Nanobody design against tubulin-folding cofactor B

The surface covered by this nanobody is a patch of tubulin-folding cofactor B from rosid plants. It consists mostly of loops, where prolines and leucines lie among charged side chains.

Target sequence, possibly one domain of the protein: MYNGTFRKFKEKLASQNPSILESKISDHYMEDLCANIKVGDRCEVEPGEKRGVVKFVGRAQSLAPGFWVGVQYDEPLGKHDGMVKGTRYFDCPPLHGAMVRPDKVKVCIE

Starting nanobody: EVQLVESGGGLVQAGGSLRLSCVASGITLENKLLAWYRQPPGNERDWVATIYLDTTAYADSVKGRFTVSRDNAKNTLYLQMNSLEPEDTATYYCWDIDDDIWGQGTLVTVSS

All structures and outcomes here are computed, and none has been checked by experiment. Residues are numbered sequentially along each chain, without an antibody numbering scheme. Each variant is made from the parent sequence, the best design so far, and compared with it. Replacements are always in the binder, either in its variable loops (CDRs) or in the supporting framework, and target residues are labelled as such.

1. The first variant changes Tyr52 to Arg in CDR2 and Asp98 to Asn in CDR3. Tyr52 rests against target Lys79 and Leu95, while Asp98 forms a salt bridge with that lysine. Computed binding goes down, and the parent stays. No reliable pose emerges, but adding a positive charge and removing a negative one near a lysine may be unfavorable.

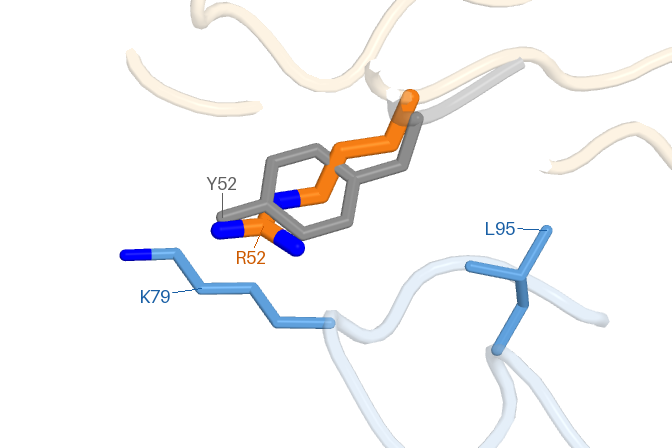
Tyr52 to Arg beside target Lys79 and Leu95, with the old side chain gray, the new one orange and the target residues blue. In every panel, a dashed line is a polar contact in that particular model; the text follows the consensus of the predictions, so the two can differ.

2. Trp95 to Gln and Ile97 to Gln both alter CDR3. Both original residues touch target Leu77, and the tryptophan also reaches target Gly48 and Lys50. The variant ranks far worse and cannot be placed with confidence. Polar amides probably make a poor cover for the leucine.

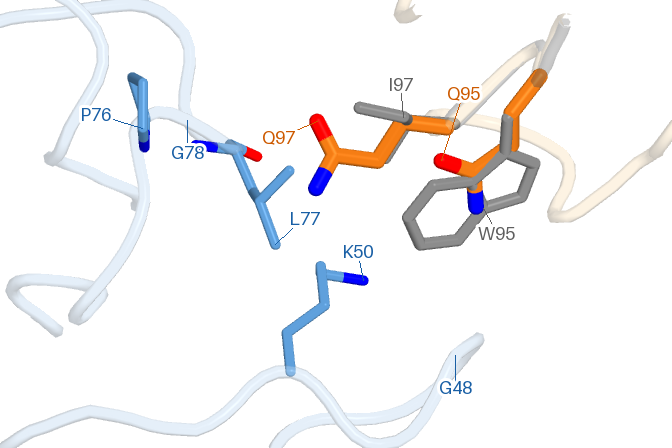
Trp95 to Gln and Ile97 to Gln near target Gly48, Lys50 and Leu77.

3. Tyr52 to Arg returns, now with Asp100 to Asn in CDR3. The tyrosine contacts target Lys79 and Leu95, and the aspartate target Pro47. Computed binding goes up, so both replacements enter the parent sequence. Asn100 keeps the proline contact, Arg52 only grazes its neighbors, and binder Leu33 loses touch with target Lys79. These contacts do not explain the gain, though comparison with variant 1 suggests that the negative charge is more easily spared at position 100 than at 98.

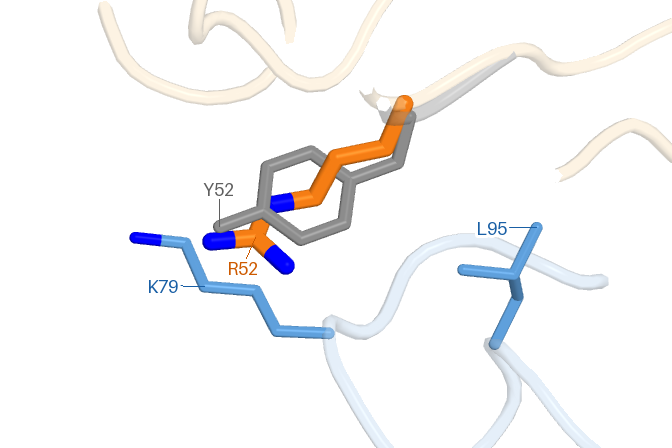
Tyr52 to Arg with target Lys79 and Leu95.

4. Thr56 to Val in CDR2 accompanies Trp95 to Tyr. The threonine only brushes target Leu95, whereas the tryptophan lies against target Gly48, Lys50 and Leu77. Computed binding falls sharply, leaving no dependable pose. A single aromatic ring may be unable to stand in for the larger indole, although Val56 could also contribute.

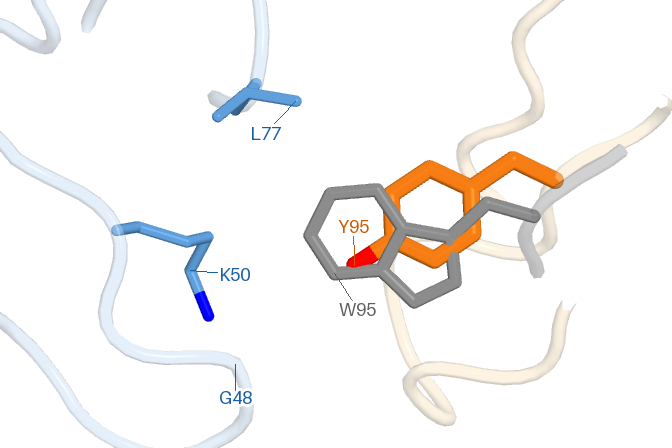
Trp95 to Tyr beside target Gly48, Lys50 and Leu77.

5. Next come Leu33 to Phe in CDR1 and Asp99 to Asn in CDR3. Leu33 touches target Leu77 and Gly78, and Asp99 has no steady partner. This pair ranks far worse. Its placement is uncertain, so crowding of the target loop by the phenyl ring is only a possibility.

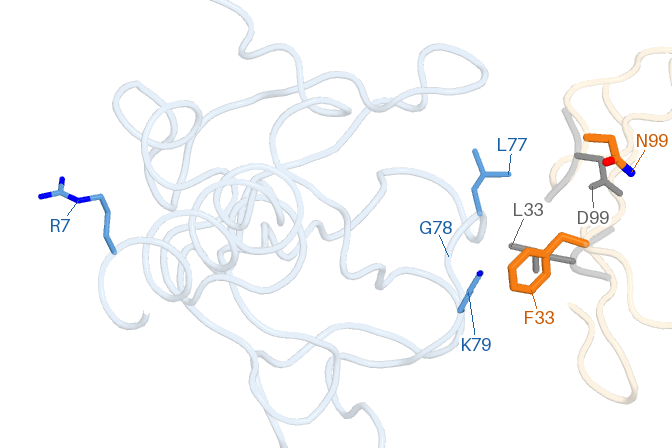
Leu33 to Phe and Asp99 to Asn with target Arg7, Leu77, Gly78 and Lys79.

6. Arg52 to Asp reverses a charge in light contact with target Lys79 and Leu95, and Asn100 to Tyr enlarges the residue on target Pro47. The result is a large drop in computed binding, with no trustworthy pose. An acid near a lysine looks attractive, but aspartate may be too short to pair with it, or the tyrosine too bulky for its site.

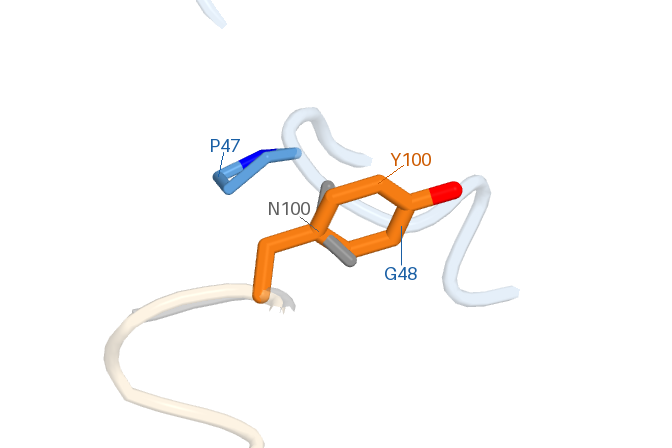
Asn100 to Tyr near target Pro47 and Gly48.

7. Leu33 to Gly removes a side chain lying on target Leu77 and Gly78, while Asp54 to Gly removes one in CDR2 with no stable contact. The variant ranks better and becomes the parent sequence. Neither glycine holds a target contact, but other residues adjust. Framework Tyr37 now packs against target Glu75, and Arg52 settles on target Leu95 and hydrogen-bonds to the backbone of target Gly78. Asp98 loses its salt bridge. Less bulk at position 33 plausibly lets the surfaces fit differently, although the two replacements are not separated.

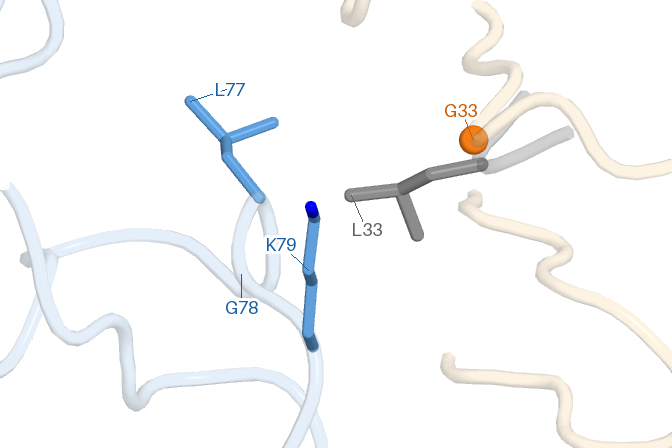
Leu33 to Gly opposite target Leu77, Gly78 and Lys79.

8. Thr55 to Gly in CDR2 is paired with Asn100 to Lys. The old residues meet target Leu95 and Pro47, respectively. Computed binding goes down steeply, and the binder finds no clear position. Likely costs include lost packing on the leucine and a new positive charge in the vicinity of target Lys50.

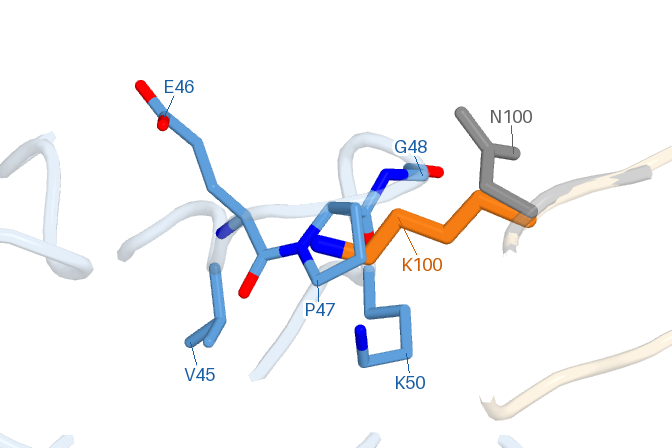
Asn100 to Lys near target Glu46, Pro47 and Lys50.

9. Thr50 to Arg and Arg52 to Ser both alter CDR2. Thr50 sits on target Pro76 and hydrogen-bonds to its backbone, while Arg52 bonds to the backbone of target Gly78 and touches target Lys79 and Leu95. The ranking is far worse, with no convincing pose. Arginine may not fit the threonine's space, and serine probably has too little reach at position 52.

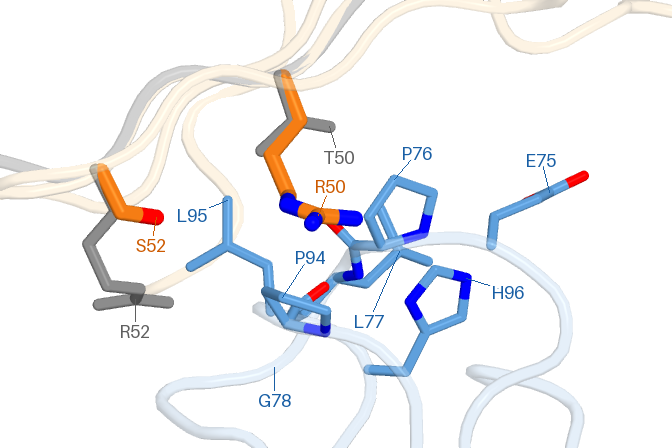
Thr50 to Arg and Arg52 to Ser around target Pro76, Gly78 and Leu95.

10. Arg52 to Leu comes with Thr55 to Ser. Both old residues contact target Leu95, and the arginine also engages target Gly78 and Lys79. Computed binding drops a long way. The backbone hydrogen bond from position 52 disappears, yet both new residues keep their packing partners and Asp98 regains its salt bridge. The contacts do not account for so large a loss.

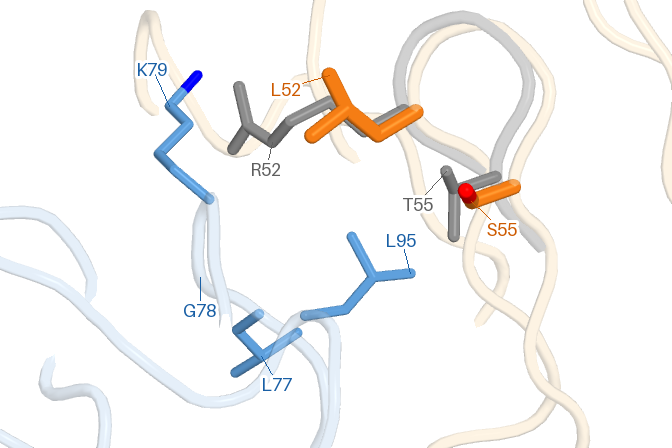
Arg52 to Leu and Thr55 to Ser beside target Gly78, Lys79 and Leu95.

11. Arg52 to Ala shortens the residue on target Gly78, Lys79 and Leu95, and Trp95 to Leu shrinks the one on target Gly48, Lys50 and Leu77. This variant ranks worse. Ala52 scarcely reaches the target, and the binder's new leucine has no steady contact. Elsewhere, Thr50 gains target Leu95, Ile97 gains target Lys50, and the Asp98 salt bridge returns, but these apparently cannot make up for two large side chains.

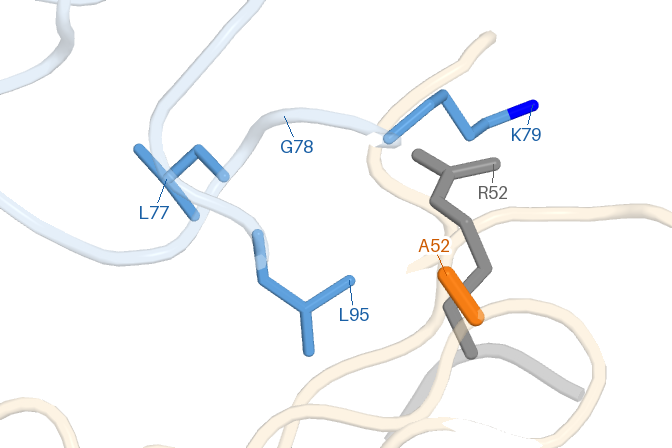
Arg52 to Ala with target Gly78, Lys79 and Leu95.

12. Arg52 to Asn and Asp98 to Asn remove two opposite charges. Arg52 spans target Gly78, Lys79 and Leu95, while Asp98 in this parent merely skims target Pro47. Computed binding goes down. Asn52 preserves the backbone hydrogen bond but loses the packing, Asn98 still skims the proline, and Thr50 no longer packs against target Pro76. The hydrogen bond alone seems insufficient at position 52.

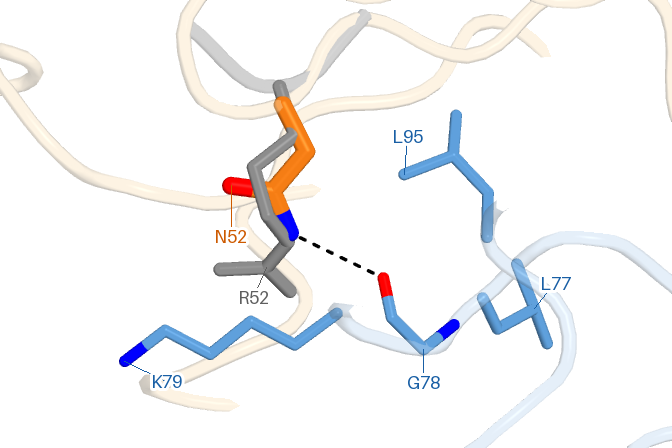
Arg52 to Asn facing target Gly78, Lys79 and Leu95.

13. Arg52 to Lys keeps the charge beside target Gly78, Lys79 and Leu95, while Asn100 to Leu makes the neighbor of target Pro47 nonpolar. The pair ranks far worse and yields no reliable pose. Lysine lacks arginine's flat guanidinium group, and leucine lacks the polar amide, so either difference could matter.

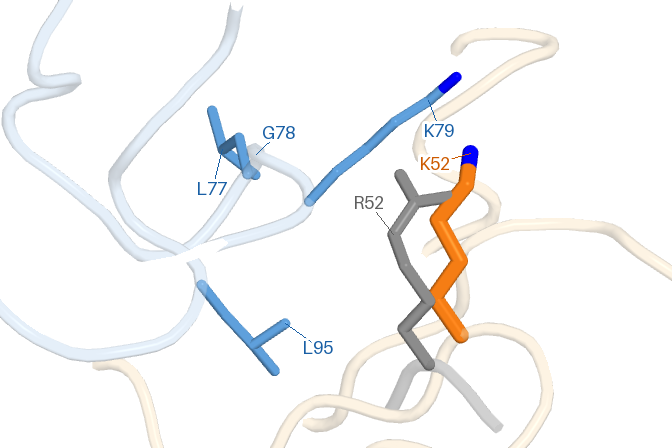
Arg52 to Lys near target Gly78, Lys79 and Leu95.

14. Arg52 to Lys is now combined with Thr56 to Trp. The arginine has the same three target partners, and the threonine lightly touches target Leu95. Again computed binding falls sharply. Lys52 retains only target Lys79, and Trp56 makes no more than glancing contact despite its size. This suggests that positive charge alone does not satisfy position 52.

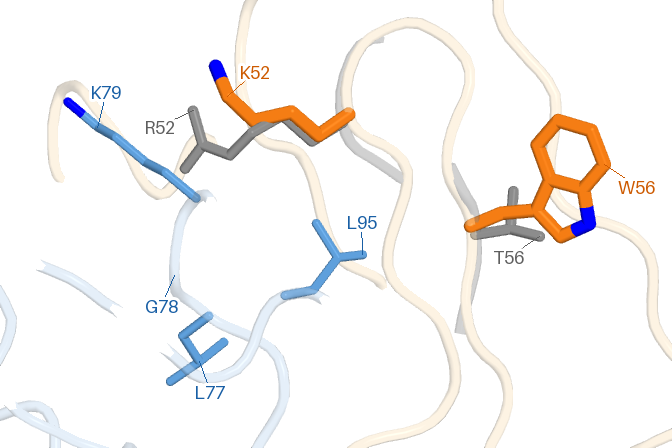
Arg52 to Lys and Thr56 to Trp with target Gly78, Lys79 and Leu95.

15. Arg52 to Tyr and Gly54 to Asp restore two starting residues. Arg52 bonds to target Gly78 and lies on target Lys79 and Leu95, while Gly54 has no lasting contact. Computed binding goes up, and both replacements are carried forward. Tyr52 covers the lysine and leucine without the backbone bond, and Asp54 has no steady partner. Ile97 gains target Lys50, and Asp98 again pairs with target Lys79. A neutral ring may suit the lysine's hydrocarbon stem while leaving its charged tip to the aspartate.

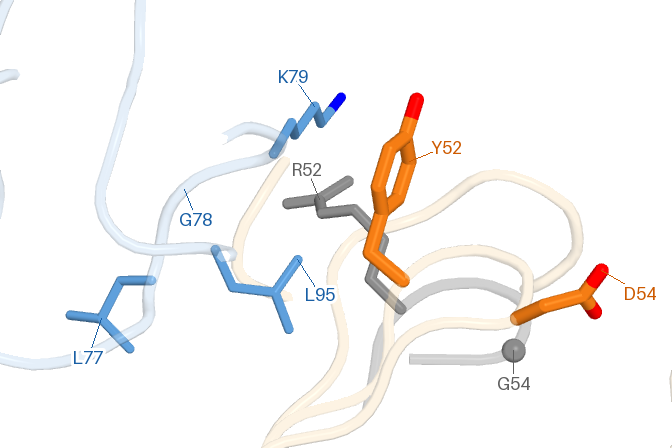
Arg52 to Tyr and Gly54 to Asp with target Gly78, Lys79 and Leu95.

16. Tyr52 to Gln and Thr55 to Ile change two residues on target Leu95, the first of which also touches target Lys79. The variant ranks far worse. Both positions keep their partners, and Gln52 adds a hydrogen bond to the backbone of target Gly78, but Tyr37 loses target Leu77. The fit may have shifted, though the contacts explain little of the decline.

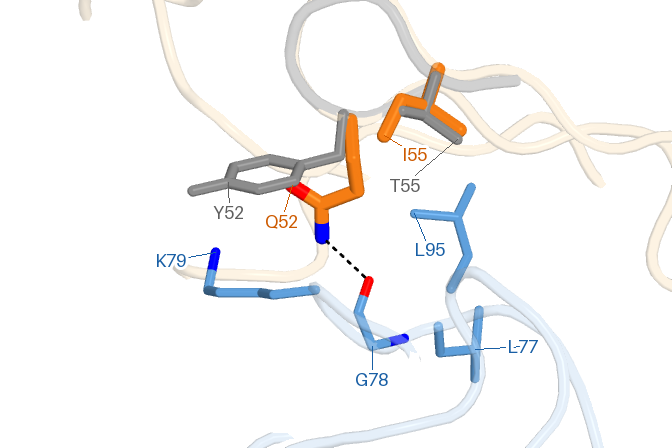
Tyr52 to Gln and Thr55 to Ile beside target Leu77, Gly78, Lys79 and Leu95.

17. Thr50 to Tyr enlarges the residue bonded to target Pro76, and Trp95 to Ser cuts back the one on target Lys50 and Leu77. Computed binding goes far down, with no secure pose. Crowding at one site and lost coverage at the other are both plausible.

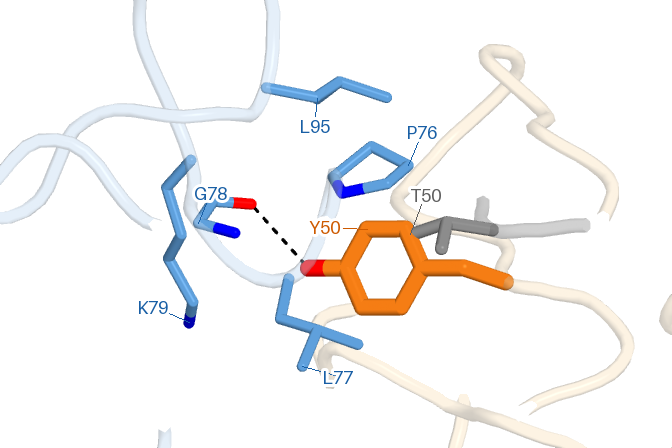
Thr50 to Tyr near target Pro76, Leu77 and Leu95.

The best design is variant 15: EVQLVESGGGLVQAGGSLRLSCVASGITLENKGLAWYRQPPGNERDWVATIYLDTTAYADSVKGRFTVSRDNAKNTLYLQMNSLEPEDTATYYCWDIDDNIWGQGTLVTVSS

It ranks far better than the start and has a confidently predicted interface. Its only net replacements are Leu33 to Gly and Asp100 to Asn.

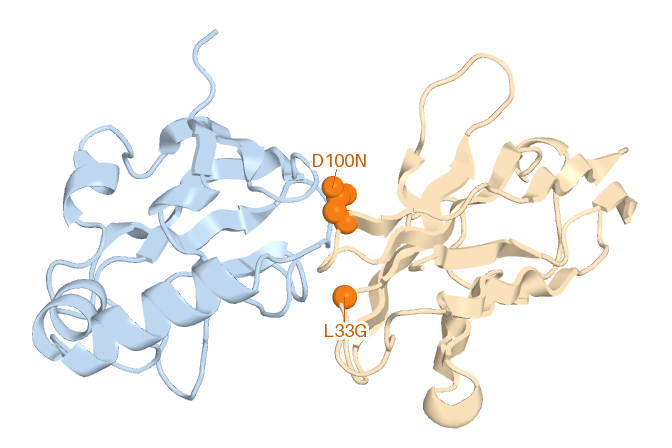
The final complex, with the target pale blue, the binder pale orange and the side chains that differ from the start as orange spheres.

Because every variant carries two replacements, preferences at single positions remain inferences. The predictions favor a binder that covers the target loop from Glu75 to Lys79 with aromatic and compact side chains. Framework Tyr37 hydrogen-bonds to target Glu75 and touches target Leu77, while Trp47, Ala57 and a small, hydrogen-bonding Thr50 surround target Pro76. The large nonpolar pair Trp95 and Ile97 covers target Lys50 and Leu77. Target Lys79 receives packing from Tyr52 and a salt bridge from Asp98, and target Leu95 meets Tyr52 and Thr55.

The favored designs have a large side chain with a flat end at position 52, glycine at 33 and a small neutral amide at 100, beside target Pro47. The predictions argue against shrinking Trp95, enlarging Thr50 or Asn100, neutralizing Asp98, or replacing Thr55 or Thr56. They also caution against trading the existing fit for one extra hydrogen bond or salt bridge, since several variants gain such a contact and still rank worse.